# Fitting a minibinder to an orphan protein from Reinekea

A tyrosine stands out from one helix of the target, an orphan protein from Reinekea, offering a binder both an aromatic face and a hydroxyl group. Hydrophobic side chains lie beside it, with polar and charged ones farther out. The structures here are computed, and every change in binding reflects a model's assessment of the interface, with nothing measured.

Target: MNRIGLGSLIMTSVILCACASDPVMETADNETSTPQVPSVIFLQYLNQQAPILICNQDPQVACLNMPTSLCQASVQASAERCGPELLKAWPASFAENQANATRYAQEYRNCLLQDWVDEYGLQTARLEACGIQLPPSSESTP

Starting binder, 66 residues: PSEEEFRELVRYLKRQFRQYLRENGLSASSEEAMLYLRIMIRVNMFFSYDENGDIDFEELLDAVLA

Here is the predicted structure of the unmutated complex.
């Protein structure tokens, strides 16, 4: 009986609201017609697949010409630093659509690539030469 | 994308999904498996095909399930 599904453990850690009131389900949608993605489950998928998705299948990252094993190890290390920060910024769940999935996957990817700049000295000009533009600190400053 | 590129993507996603189902002992019809498949498709569309933006999610989902 080795079920490693998306796990009940994930649901208990999704509710990290800094509210003094009781936690409530954030998915009380009208008509229940909008499926929801728990952010913890989305992050777990990204962490599990990111070495392949980023190092083996991302054409812009391939442009950087990193050895695959170095890239995969670097992704794993950066994901450990990025995950907690992303979860603090992300809602507990989000509507399951491509705009949201793209937004949060982009934020995940940006955090990993920014971590490479900060921790390993990767130059932003090299990222830009491969078509990768990182936001200057990700805050909505306009 | 070309029809060939679309079919190759469908084939790849089917393999990944079948492997996931096997590793977790899940039926393709379970709610847990369906959530995983939808996430998988969404994320792969971003990492592999976001630049073109031409693939419709429901079309790809239907093709993977077919």
């Amino acid at each position: 009986m080795n079920r490693i599904g998306l796990g009940s453990l994930i649901m208990t850690s999704v509710i990290l609201c800094a509210c003094a009131s009781d936690p409530v389900m954030e998915t009380a949608d009208n008509e229940t017609s909008t499926p929801q993605v728990p952010s913890v489950i989305f992050l777990q998928y990204l962490n599990q697949q990111a070495p392949i998705l980023i190092c083996n299948q991302d054409p812009q990252v391939a442009c950087l010409n990193m050895p695959t094993s170095l890239c995969q190890a670097s992704v794993q290390a950066s994901a450990e630093r990025c995950g907690p920060e992303l979860l603090k910024a992300w809602p507990a769940s989000f509507a399951e659509n491509q705009a949201n999935a793209t937004r949060y996957a982009q934020e995940y990817r940006n955090c990993l690539l920014q971590d490479w700049v900060d921790e390993y000295g990767l130059q932003t000009a090299r990222l830009e030469a491969c078509g990768i533009q990182l936001p200057p600190s990700s805050e909505s400053t306009p | 994308p070309s029809e060939e590129e679309f079919r190759e993507l469908v084939r790849y996603l089917k393999r990944q999904f079948r492997q996931y189902l096997r590793e977790n002992g899940l039926s393709a019809s379970s709610e847990e498996a369906m959530l995983y498949l939808r996430i998988m498709i969404r994320v792969n569309m971003f990492f592999s095909y976001d630049e073109n933006g031409d693939i419709d999610f429901e079309e790809l989902l239907d093709a993977v399930l077919a």

The binder docks mainly through its second helix. Its Tyr36, Ile39, Met40, Val43 and Asn44 gather around that tyrosine, the target's Tyr45. On one side, binder Arg38 and Arg42 pair with target Glu96. On the other, binder Phe46 and Phe47 lie against the target's helices. Each trial applies a set of substitutions, all in the binder, to the best design so far.

## Trial 1

With E4R, R38G, R42G and M45I, predicted affinity is far lower than for the starting design. No reliable pose emerges. Binder Arg38 and Arg42 both form salt bridges to target Glu96, and Arg42 also hydrogen-bonds to Gln98 and rests against Asn97 and Ala101. Glycine supplies no side chain and tends to destabilize helices, so either effect could matter. Binder Glu4 and Met45 have little or no contact to lose.

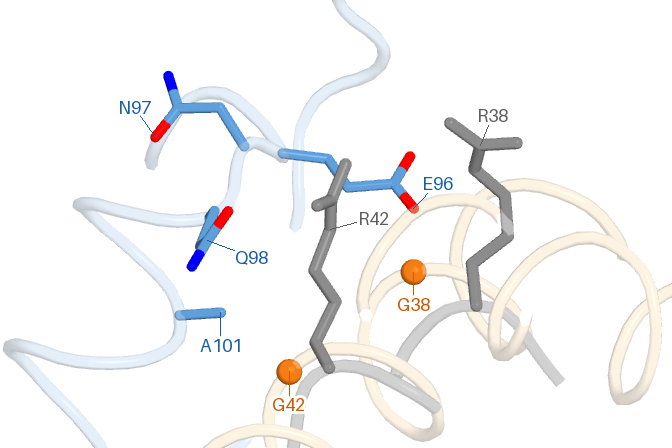
R42G and R38G near target Glu96, Asn97, Gln98 and Ala101, with old side chains gray, new ones orange and target residues blue. Only one of the repeated predictions is pictured each time, with dashes for its possible hydrogen bonds; only those that persist from model to model count as bonds in the text.

## Trial 2

L35V with F46M is predicted to weaken binding greatly. Binder Phe46 lies across target Thr102, Ala105, Gln106 and Arg109. In a shifted pose, methionine keeps all but Arg109, suggesting that a flexible chain replaces a flat ring poorly. Binder position 35 only grazes the target with either side chain, though valine is also less comfortable in a helix.

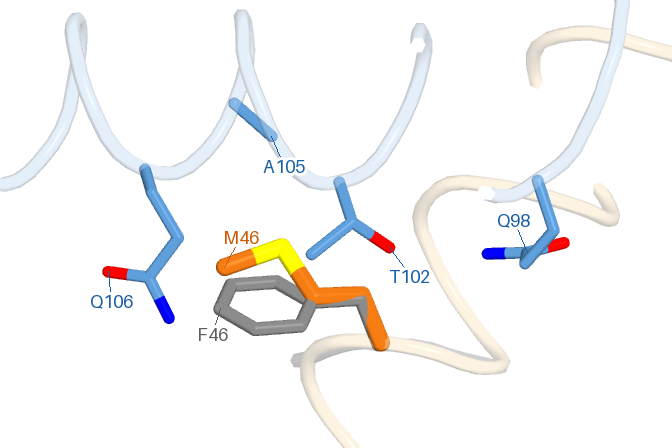
F46M near target Gln98, Thr102, Ala105 and Gln106, with the old binder superimposed on the new pose.

## Trial 3

When M40E and R42S are applied, the modelled hold on the target weakens sharply. The binder finds no dependable placement. Glutamate puts a charge where binder Met40 covers target Tyr45, while serine is too short and uncharged to replace Arg42's salt bridge to target Glu96. Either could account for the loss.

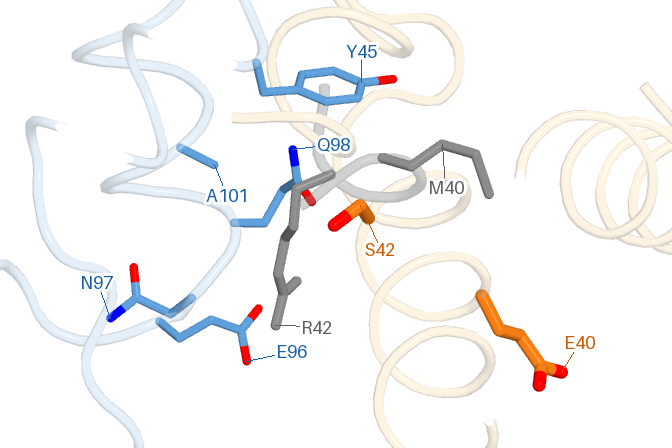
R42S and M40E overlaid on the earlier pose, with target Tyr45, Glu96 and Gln98.

## Trial 4

The L35Y and F47W variant is dropped, with much poorer predicted binding. Binder Tyr35 gains hydrogen bonds to the backbone of target Gln36 and Val37. Trp47 retains the phenylalanine's contacts with target Leu53, Ile54 and Arg109 and adds a hydrogen bond to Asp58. These contacts do not explain the result, a reminder that a busier interface need not be a better one.

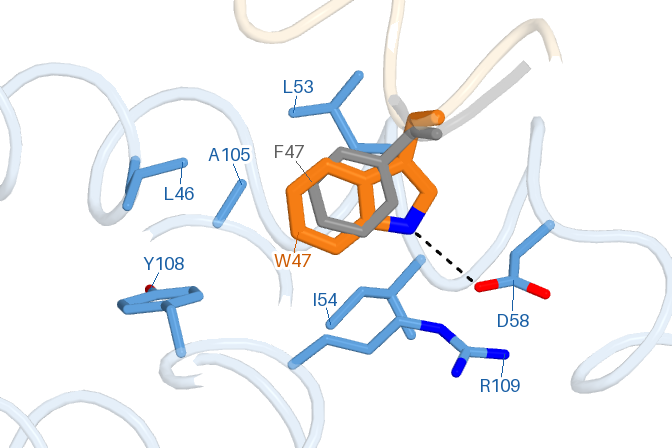
F47W among target Leu53, Ile54, Asp58 and Arg109.

## Trial 5

Computationally, the binder carrying R38A and R42S binds far less favorably than the best design so far. Its position on the target is uncertain. Both salt bridges to target Glu96 are removed again, this time without glycine. That points toward the missing arginine side chains, without separating their contributions.

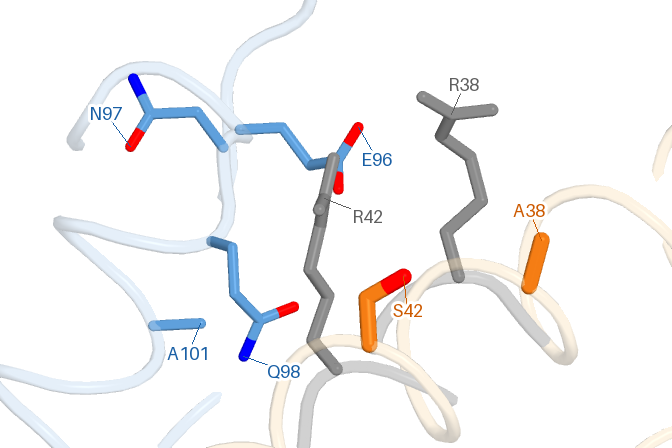
R42S and R38A overlaid on the earlier pose, beside target Glu96, Asn97, Gln98 and Ala101.

## Trial 6

For N24D with N44Q, predicted affinity is much lower. Binder Asn44 hydrogen-bonds to target Tyr45, whereas the longer glutamine bonds to Gln57. The pose moves, bringing binder Phe57 and Glu58 against target Gln98 and Asn97, respectively. Since binder position 24 makes no lasting contact either way, the amide's reach at 44 is the likelier cause.

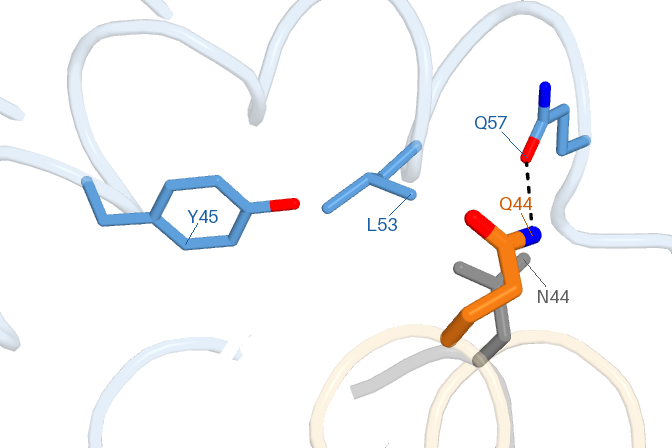
N44Q with target Tyr45, Leu53 and Gln57.

## Trial 7

Together, E32D, L35F, N44V and F46W greatly weaken modelled binding. No trustworthy complex results. Valine cannot make binder Asn44's hydrogen bond to target Tyr45, and tryptophan may be too bulky for Phe46's place over target Ala105. Binder positions 32 and 35 are peripheral, but their share is unknown.

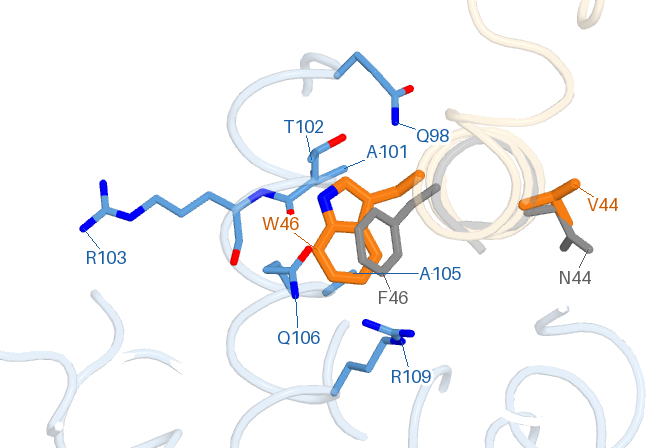
F46W and N44V overlaid on the earlier pose, with target Thr102, Ala105, Gln106 and Arg109.

## Trial 8

When R38H, M40V, F47R and D50L are applied, binding is expected to fall steeply. The docking becomes uncertain. Arginine at binder position 47 would bring a charge to target Leu53 and Ile54, close to the positive Arg109, a plausible mismatch. The binder also gives up Arg38's salt bridge and shortens the side chain at 40 that covers target Tyr45. Its loop residue Asp50 has no steady partner.

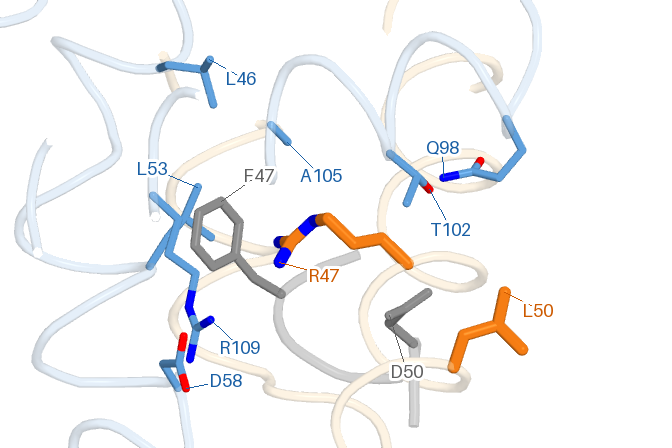
F47R and D50L overlaid on the earlier pose, with target Leu46, Leu53, Asp58 and Arg109.

## Trial 9

The V43L and F57E variant is set aside, as it is predicted to bind far worse. Binder Val43 nestles against target Phe42, Tyr45 and Leu46; leucine loses Tyr45. Binder Asn44's hydrogen bond to Tyr45 and Arg42's backbone bond with target Gln98 also disappear, despite new contacts from binder Tyr20 and Met40. The larger side chain may wedge the helix out of position, although Glu57 also gives up binder Phe57's light touch on target Glu96 and Gln98.

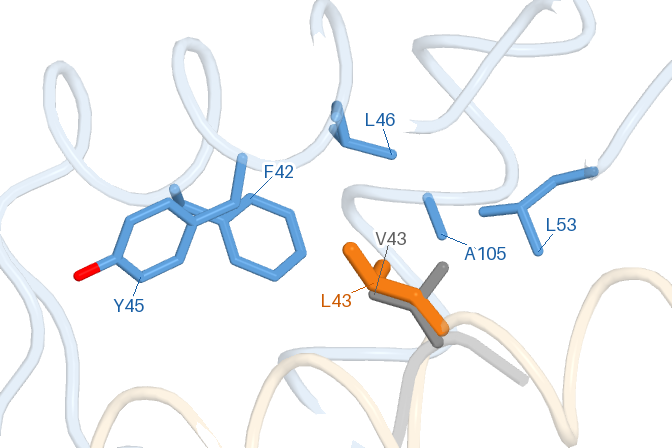
V43L against target Phe42, Tyr45 and Leu46.

## Trial 10

In the computation, the binder carrying P1V, R42D, D50G and E58D binds less favorably than the best design so far. Only binder position 42 has steady target contacts. Aspartate there still touches target Ala101, but loses the hydrogen bonds to Gln98 and sets a negative charge near Glu96. Trading attraction for repulsion probably explains the decline.

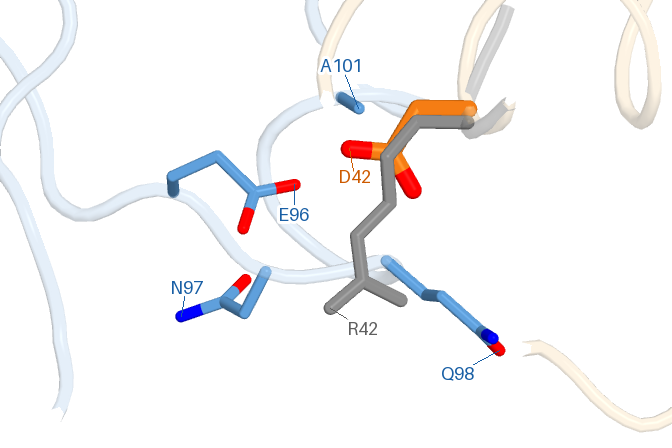
R42D beside target Glu96, Asn97, Gln98 and Ala101.

## Trial 11

With N24H and E32G, predicted affinity is about the same. Neither binder position engages the target steadily, before or after, which fits the lack of change. The starting design remains the best so far.

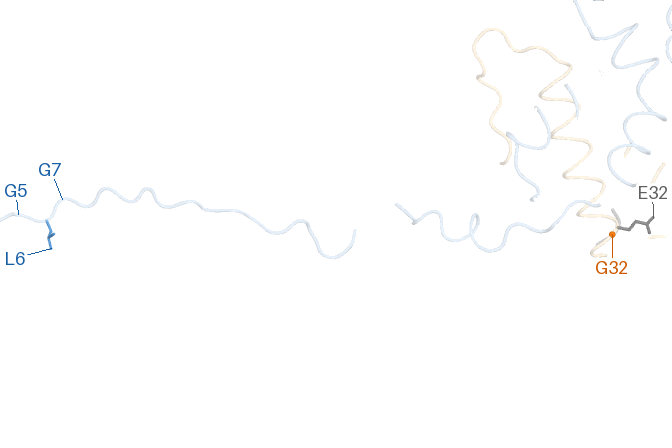
E32G with target Gly5, Leu6 and Gly7.

## Trial 12

E32Y with F47H is predicted to weaken binding severely. The model cannot settle on a pose. Histidine keeps a ring at binder position 47, but a smaller, more polar one, presumably ill suited to target Leu53 and Ile54. Binder Glu32 has no stable contact to lose, though tyrosine could have effects of its own.

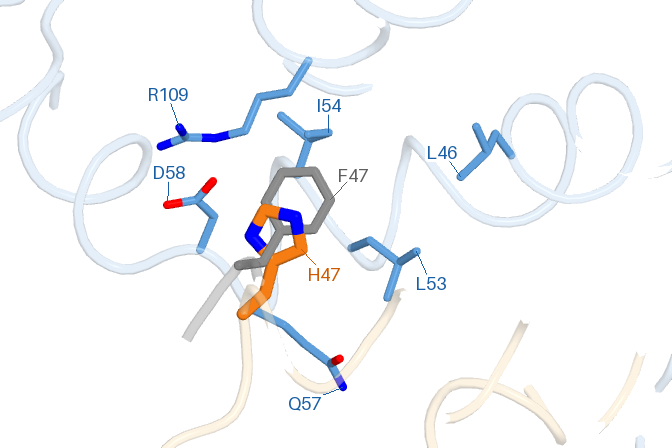
F47H near target Leu53, Ile54, Gln57 and Arg109.

## Trial 13

When R42E and M45Y are applied, the modelled interaction becomes much weaker. Like aspartate, glutamate at binder position 42 keeps target Ala101 but confronts Glu96 with its own charge, the likely problem. The binder's new Tyr45 only brushes target Gln98, as methionine does. New contacts from binder Val43 to target Leu53 and binder Asn44 to target Gln57 do not compensate.

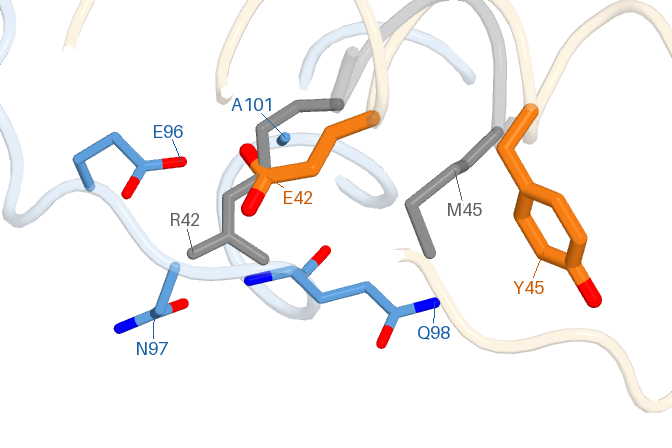
R42E and M45Y near target Glu96, Asn97, Gln98 and Ala101.

## Trial 14

The E32Y and F46N variant is discarded, its predicted binding being far poorer. It has no convincing pose. A small, polar asparagine probably cannot cover the target surface from Thr102 to Arg109 as binder Phe46 does. This trial shares E32Y with trial 12, however, so the tyrosine cannot be excluded.

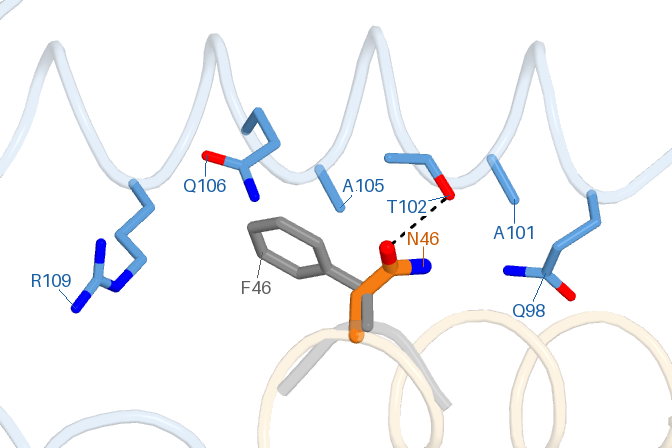
F46N facing target Thr102, Ala105, Gln106 and Arg109.

## Trial 15

Computationally, the binder carrying Q19R and M34Q binds more favorably than the best design so far, and takes its place. Both substitutions are carried forward. Neither position, in the binder's first and second helices respectively, holds a steady target contact before or after, so direct contacts leave the gain unexplained.

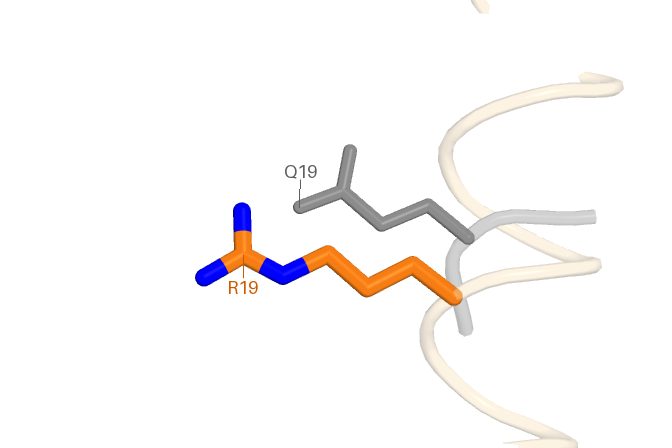
Q19R, with no target residue close enough to be drawn.

## Trial 16

With R38F, M45R, S48A and E59D, predicted affinity is higher than for the trial 15 design, and all four are kept. Binder Phe38 still leans on target Glu96, without the salt bridge. Binder Arg45 preserves methionine's packing against target Gln98 and adds a hydrogen bond to it. Ala48 gives up the binder serine's bond to target Gln57, and Asp59 remains without a steady partner.

The pose shifts, settling binder Leu35 against target Val37. No single substitution can take the credit, but the salt bridge from position 38 is evidently dispensable here, with Arg42 still present.

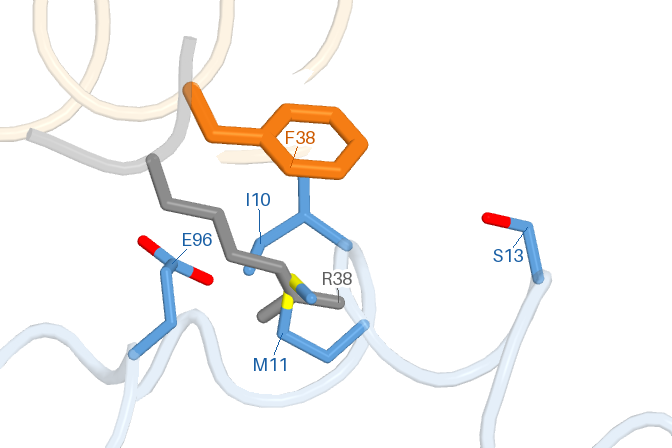
R38F with target Ile10, Met11, Ser13 and Glu96.

## Trial 17

Y36H with F46H greatly weakens predicted binding relative to the trial 16 design. No pose is well defined. Binder Tyr36 rests on target Tyr45, and Phe46 now covers target Thr102, Ala105 and Gln106. Histidine offers less nonpolar surface at both places, which may loosen the fit.

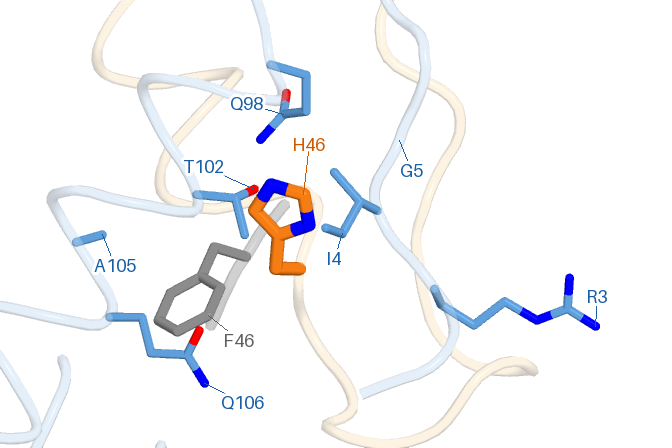
F46H overlaid on the earlier pose, with target Gln98, Thr102, Ala105 and Gln106.

## Trial 18

When V43A and F47M are applied, binding is expected to weaken drastically. Again the placement is unreliable. Alanine would leave space where binder Val43 meets target Phe42, Tyr45 and Leu46, and methionine removes Phe47's ring from target Leu53, Ile54 and Arg109. Both remain nonpolar, suggesting that shape matters as well as hydrophobicity.

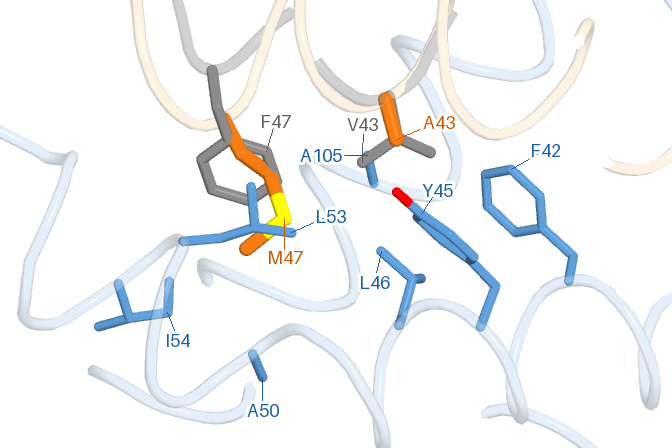
F47M and V43A overlaid on the earlier pose, with target Phe42, Tyr45, Leu46, Leu53 and Ile54.

## The final design

The best design overall comes from trial 16 and carries Q19R, M34Q, R38F, M45R, S48A and E59D. Its interface is confidently modelled, and it is predicted to bind better than the start. The binder's first helix also contributes, with Tyr12 hydrogen-bonding to target Gln49, and Gln16 to both Tyr45 and Gln49.

Final binder: PSEEEFRELVRYLKRQFRRYLRENGLSASSEEAQLYLFIMIRVNRFFAYDENGDIDFEDLLDAVLA

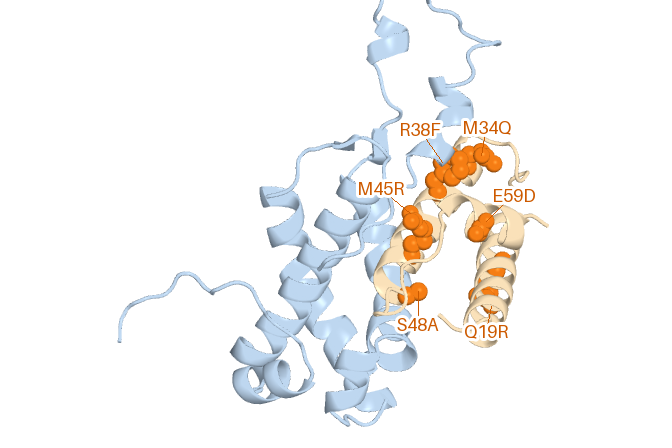
The final complex, with the target pale blue, the binder pale orange and side chains that differ from the start as orange spheres.

## What this target wants from a binder

The predictions favor a close nonpolar fit around target Phe42, Tyr45 and Leu46, supplied by binder Tyr36, Ile39, Met40 and a compact Val43, with a short amide at 44 bonding to Tyr45. They favor phenylalanine at binder position 46, over target Thr102, Ala105 and Gln106, and at 47, against Leu53, Ile54 and Arg109. Target Glu96 and Gln98 are best served by arginine at binder position 42; phenylalanine at 38 and arginine at 45 are compatible with a better predicted interface.

The changes to avoid are acidic or tiny side chains at 42, resizing 43, and replacing Asn44 or either phenylalanine at 46 and 47. Because every trial combines substitutions, these preferences are inferences, firmest at 42, 46 and 47, where varied replacements all accompany poorer predicted binding.